Side-chain requirements of a nanobody modelled against histone H1-like protein Hc1

A lone aspartate lay among the leucines, glutamates and lysines of a helical site on the target, the histone H1-like protein Hc1 from Cytophagales. A nanobody directed at this site was varied by substitution, each design being compared with the best so far, the incumbent. All structures and changes in binding described here were computed, and none was observed experimentally.

Target sequence: MQICVLKNNEMKKFEELKTLVSSLEEDMDKFYNKQNGAAGTRLRKAMQDMKNLAQEIRTEVQETKNKEA

Starting nanobody: QVQLVESGGGLVQPRGSLRLSCAASGFDSGISRVSWYRQAPGKEREMVSTIFMNSGVTNYSDSVKGRFTISRDNAKNTVYLHMNSLKPEDTAVYYCNARYKDETPWGQGTQVTVSS

The predicted pose of the binder on its target:
Amino acid sequence: MQICVLKNNEMKKFEELKTLVSSLEEDMDKFYNKQNGAAGTRLRKAMQDMKNLAQEIRTEVQETKNKEA
Amino acid sequence: QVQLVESGGGLVQPRGSLRLSCAASGFDSGISRVSWYRQAPGKEREMVSTIFMNSGVTNYSDSVKGRFTISRDNAKNTVYLHMNSLKPEDTAVYYCNARYKDETPWGQGTQVTVSS
Repeated sequence: MQICVLKNNEMKKFEELKTLVSSLEEDMDKFYNKQNGAAGTRLRKAMQDMKNLAQEIRTEVQETKNKEA
Repeated sequence: QVQLVESGGGLVQPRGSLRLSCAASGFDSGISRVSWYRQAPGKEREMVSTIFMNSGVTNYSDSVKGRFTISRDNAKNTVYLHMNSLKPEDTAVYYCNARYKDETPWGQGTQVTVSS
């Protein structure tokens, strides 16, 4: 297994994904453990952002594979 | 078709402040995130800050954390970069970039010059 050196743009999307995940920790606790409905709304919005970013990454990986083939 | 126009650049003293604007037109929804990039002469374009348009979550490069704030005004379809405590190293052309469906439009840039 070889660790690929990621290009700056690809690393930026991965770092943005990590930021989104980290931003959810407090709202996860507030919604699931403290019954905070507003945190649930924020969770759903962040999941939409995460869904969109994940699709971008999936597409980028596939395009990179196609160019290398 | 989405178009982005940056504005608000100029000449400013060190430790000064500027607010950049990224006005978007030609769309009604579907922008997933907006980012600010900058490029100084002879350097590669680098990411400065990002805002996710659904959640409002923000991200900053280490070089600007604590000094810059990205924000949005959904009623005006505008994203702002509030730059405080400016340094000569912040001198660059600042570009905004959006993710909209299958497009990644860029603005033409706005010059920020920090000098005494």

Residues were numbered sequentially along each chain, without an antibody scheme. Initially the aspartate, target D49, accepted hydrogen bonds from N54 and S55 in the binder's CDR2 loop. Binder F52 and V57 covered target L20, while binder R33 and R99 formed salt bridges with target glutamates.

(1) When the starting nanobody received S32R, F52W and Y100D, it was predicted to bind more strongly. In CDR1, R32 kept the serine's contact with target N52 and added a salt bridge to E56. In CDR2, W52 lay against target L20, D49 and L53, giving up the phenylalanine's contact with E16. Position 100, in CDR3, made no lasting contact in either form. The binder shifted, gaining hydrogen bonds to target K45 and S23 and a salt bridge from its R99 to target E16, while its M47 and T50 disengaged. No substitution could be credited alone, and all three entered the new incumbent.

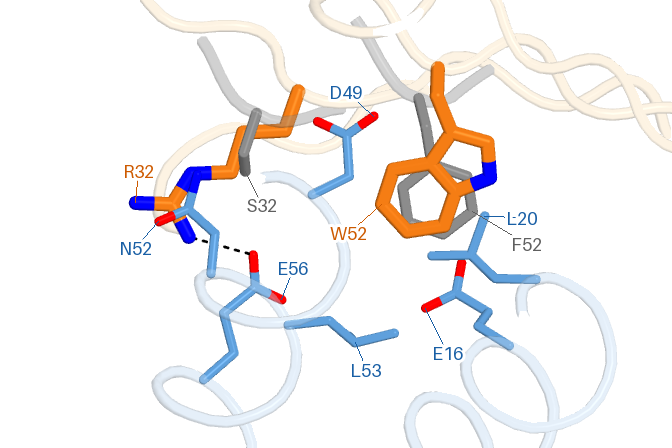
F52W and S32R are shown near target L20, D49, L53 and E56, with old side chains gray, new ones orange and target residues blue. Each close-up shows one of several predicted models, with close polar atoms joined by dashes; the text follows the consensus of the predictions, so the two can differ.

(2) Against the target, the R32L form was predicted to perform far worse than the incumbent. The arginine had rested on target N52 and paired with E56, whereas the leucine variant could not be placed reliably. Leucine's side chain offers a carboxylate neither charge nor a hydrogen bond, which probably accounted for the loss. R32 was retained.

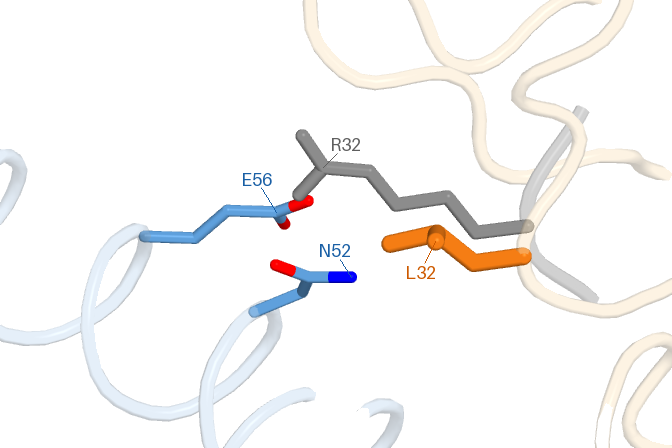
R32L is shown beside target N52 and E56.

(3) What N54S, V57S and N59F produced was much weaker predicted binding. In the incumbent's CDR2, N54 had hydrogen-bonded to the backbone of target K45, V57 had covered target L20, and N59 had met target T19 and hydrogen-bonded to S23. No dependable arrangement emerged for the variant, which was discarded. Lost hydrogen bonds or reduced hydrophobic cover could each have contributed.

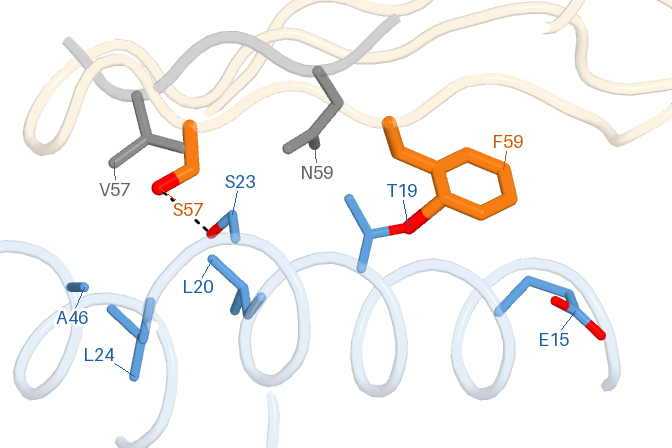
N59F and V57S are shown with target T19, L20, S23 and L24.

(4) The CDR3 pair N97D and R99W was likely, by computation, to be severely detrimental to binding. N97 had only grazed target K12, while R99 had formed a salt bridge with target E16. The variant's position was uncertain, so the effect of a bulky indole could not be separated from that of a new negative charge. Neither was kept.

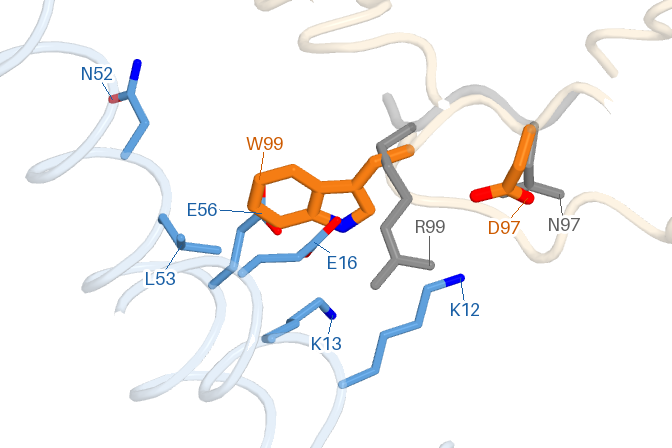
R99W and N97D, laid onto the earlier design's pose, are shown near target K12, K13, E16 and E56.

(5) With V57I introduced, the binder was expected to bind about as strongly as before. The longer CDR2 side chain stayed on target L20 and also reached A46, while binder R33 came near the like charge of target K13. The extra methylene was apparently accommodated without net benefit, and valine remained.

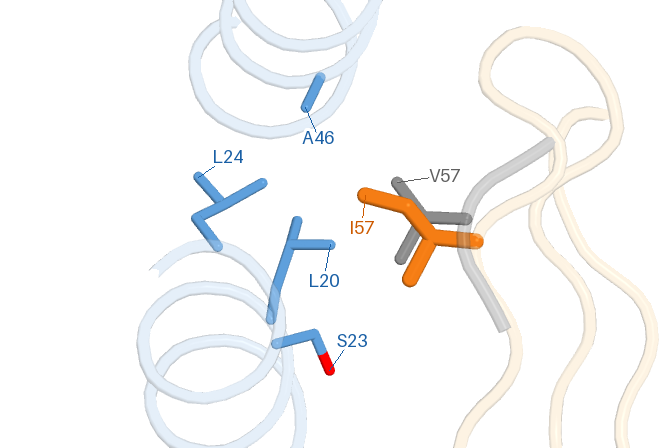
V57I is shown among target L20, S23, L24 and A46.

(6) The D100H form performed worse than the incumbent in the predictions and was set aside. This CDR3 aspartate had no persistent partner on the target, and the histidine variant lacked a well-defined placement. Contacts therefore did not explain the result, although an effect on loop shape or overall charge was conceivable.

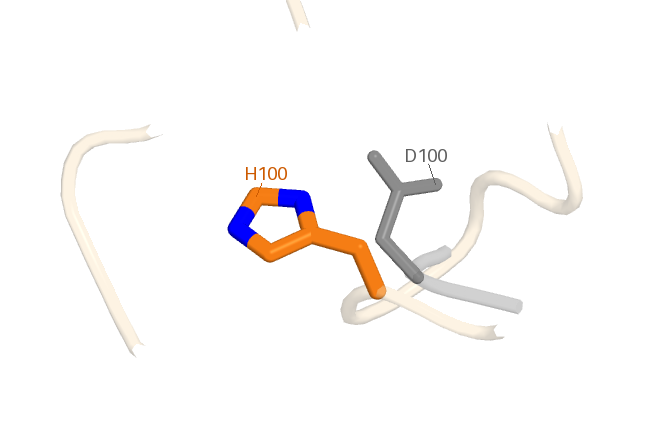
D100H is shown with no target residue close enough to be drawn.

(7) Together, N54K, N59T and R99W produced far weaker modelled binding. They replaced the binder side chains that had engaged the target's K45 backbone, S23 and E16, respectively, and no trustworthy complex was obtained. A lysine beside target K45 might have been repelled, and R99W had also featured in design 4, but neither was isolated as the cause. The incumbent stood.

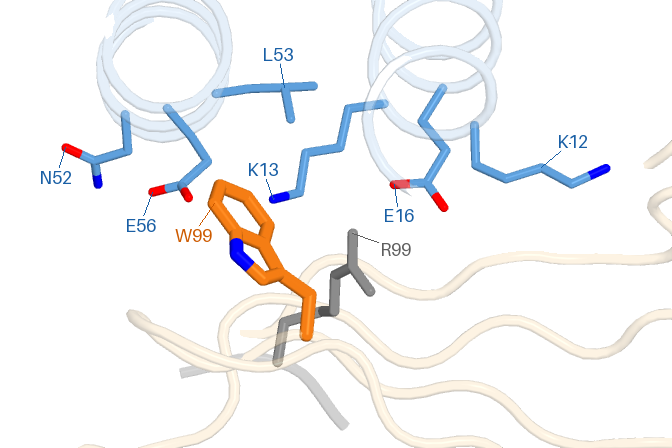
R99W is shown near target K12, K13, E16 and E56.

(8) Relative to the incumbent, W52F with N54A was predicted to be roughly neutral for binding. F52 kept target L20 and D49 but exchanged L53 for E16, and A54, lacking the hydrogen bond to target K45, merely brushed that helix. As the binder shifted, its S35 bonded to target K12, its V57 reached target S23, its N59 lost the bond to that serine, and its R99 moved from target E16 to E56. Gains may have offset losses, and the pair was not adopted.

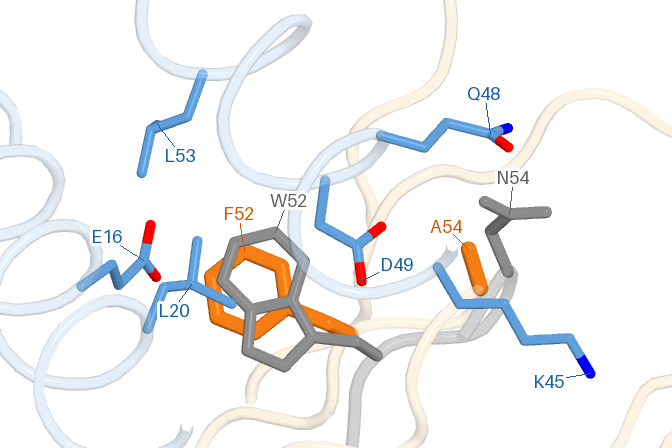
W52F and N54A are shown with target E16, L20, K45, D49 and L53.

(9) Once R32G, R33F and E103S were made, the nanobody was predicted to bind far less strongly. Its CDR1 arginines, R32 and R33, had paired with target E56 and E16, whereas E103 in CDR3 had no stable contact. The variant found no reliable orientation and was dropped. Removal of both positive charges facing the glutamates was a plausible, though unisolated, cause.

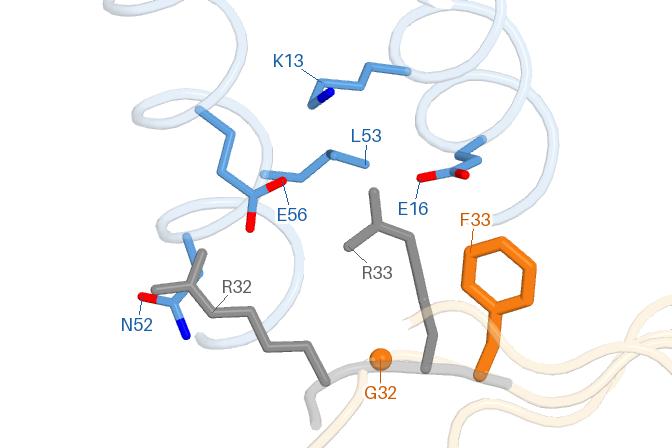
R33F and R32G are shown near target K13, E16, N52 and E56.

(10) Against the target, the form carrying R32G, R99Y and D100E was computed to perform worse than the incumbent, which was kept. The arginines that had bridged to target E56 and E16 were gone, while binder position 100 conserved its charge away from the interface. Poorer charge complementarity could be suspected, but the complex was too uncertain to show it.

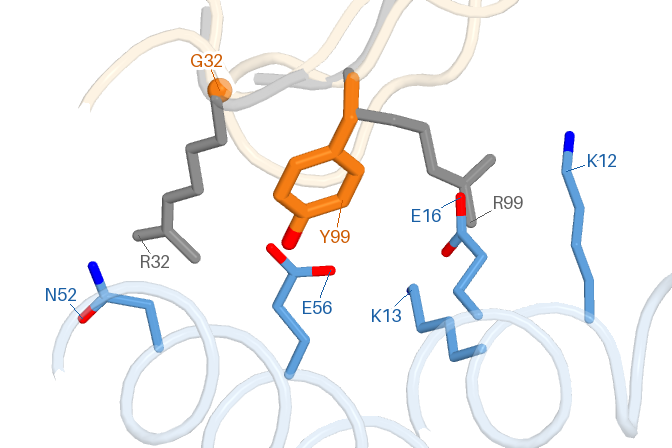
R99Y and R32G, laid onto the earlier design's pose, are shown with target E16, N52 and E56.

(11) What R32L, R33M and N59Y yielded was weaker predicted binding, and none was carried forward. Nonpolar side chains replaced the CDR1 arginines facing target E56 and E16, and a large ring replaced the amide at target T19 and S23. No placement was secure. The decline was smaller than for R32L alone, a warning against assuming that penalties simply accumulate.

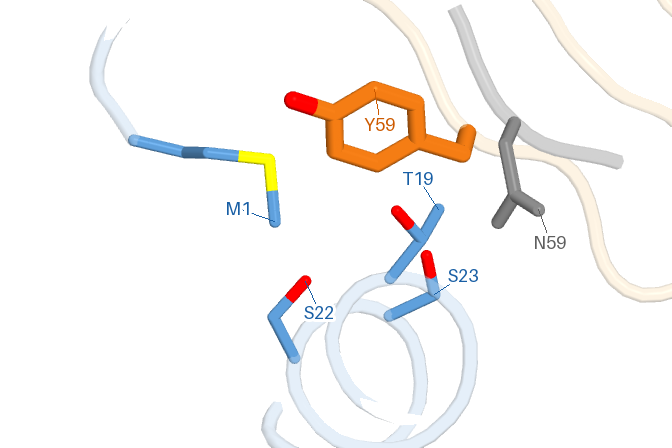
N59Y is shown beside target T19, S22 and S23.

(12) R32H with N59T was likely, on the computed comparison, to be neutral for binding. H32 stayed against target N52 and hydrogen-bonded to both N52 and E56, suggesting that a polar donor could stand in for the salt bridge. T59 kept target T19 but lost the bond to S23, and binder N54 transferred from target K45 to D49. The incumbent was unchanged.

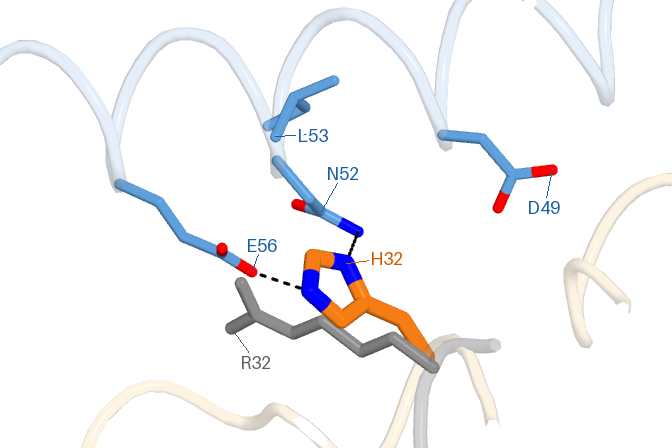
R32H is shown with target D49, N52, L53 and E56.

(13) When the binder was altered by R99V, it was predicted to bind more strongly. The CDR3 salt bridge to target E16 disappeared, the valine only skimmed target E56, and binder R33 approached the like-charged target K13. These contacts did not explain the gain. Possibly a compact residue fitted better than arginine near the target's lysines, with binder R33 already serving E16; this would also accord with the poor showing of designs bearing tryptophan or tyrosine here. The valine design became the incumbent.

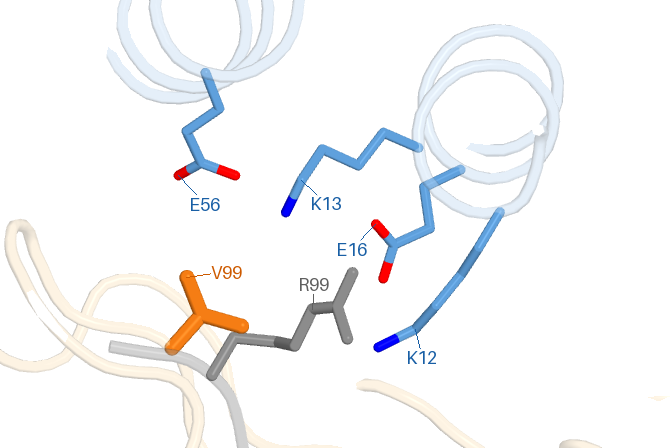
R99V is shown near target K12, K13, E16 and E56.

(14) The form bearing T58H and T104S was predicted to perform far better than the incumbent, and replaced it. Position 58, in CDR2, made only glancing contact with target S23 before and after. In CDR3, S104 came just within reach of target K12, where threonine had made no regular contact, and framework W106 now lay against that lysine. The smaller serine may have let the tryptophan approach, but neither substitution was tested alone, and such modest changes only partly explained so large a gain.

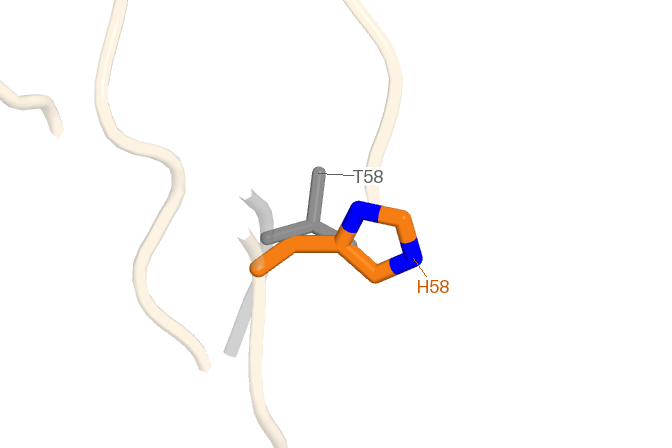
T58H is shown with no target residue near enough to be drawn.

(15) The result of S55E, V57M and S104W was much weaker computed binding. Binder S55 had nestled against target K45 and A46 while hydrogen-bonding to D49, so a glutamate there would probably have been both crowded and repelled. Larger side chains also replaced binder V57 on target L20 and binder S104 near target K12. Without a credible complex these effects were inseparable, and the design was rejected.

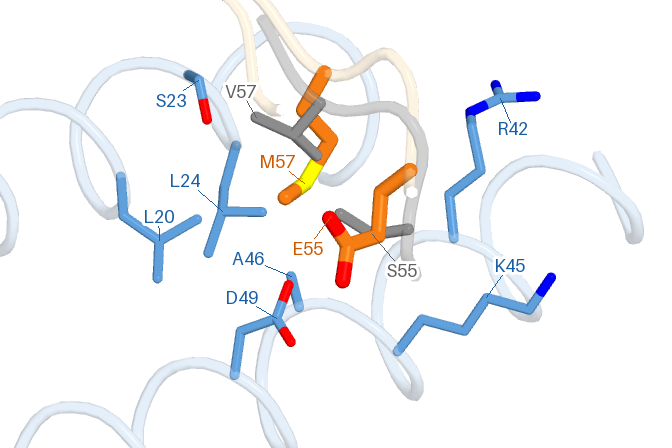
V57M and S55E are shown among target L20, K45, A46 and D49.

(16) W52F alone was expected, relative to the incumbent, to be detrimental to binding. Phenylalanine still met target L20, D49 and L53 and added E16, but the binder shifted. Its V57 and N59 gained contacts around target T19 and S23, while its N97 and W106 lost their hold on target K12. The larger indole seemed to support an orientation that engaged this lysine, and it was retained. The same substitution had been tolerated alongside N54A in design 8, so its cost apparently depended on the surrounding sequence.

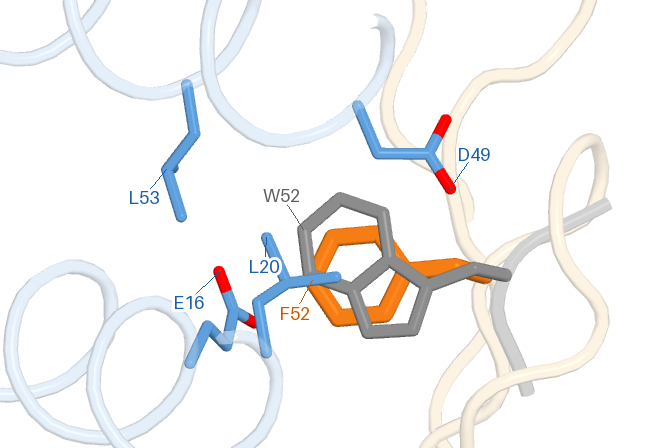
W52F is shown with target E16, L20, D49 and L53.

Design 14 was the best overall, carrying S32R, F52W, T58H, R99V, Y100D and T104S. Its predicted binding was far better than that of the starting nanobody, and its interface was modelled with moderate confidence.

Final nanobody: QVQLVESGGGLVQPRGSLRLSCAASGFDSGIRRVSWYRQAPGKEREMVSTIWMNSGVHNYSDSVKGRFTISRDNAKNTVYLHMNSLKPEDTAVYYCNAVDKDESPWGQGTQVTVSS

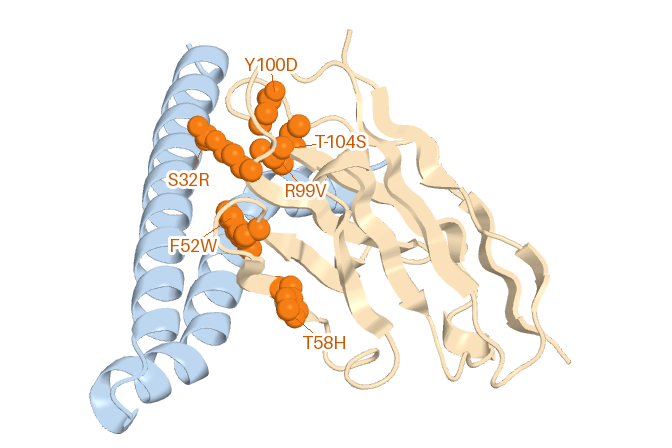
The whole final complex is shown with the target pale blue, the binder pale orange and side chains that differ from the start as orange spheres.

The predictions favored a hydrophobic centre with polar flanks. At the centre, binder W52 covered target L20, D49 and L53, supported by valine or isoleucine at binder position 57. On one side, the target's E16 and E56 were served by binder R33 and by a hydrogen-bond donor at 32, either arginine or, in one combination, histidine. Nearby, the small hydroxyl side chain of binder S55 suited target D49, while binder Y37, N97 and W106 gathered around target K12. Valine was preferred to arginine at binder position 99, aspartate to histidine at 100, and H58 with S104 to the original threonines, although all made little direct contact. Binder positions 54 and 59 accepted alanine and threonine, respectively, in particular combinations. The predictions argued against leucine at 32 and, in the final background, phenylalanine at 52. Less certainly, since the evidence came from combined substitutions, they disfavored removing both CDR1 arginines, placing large aromatics at 59 or 99, and setting like charges beside target K45 or D49.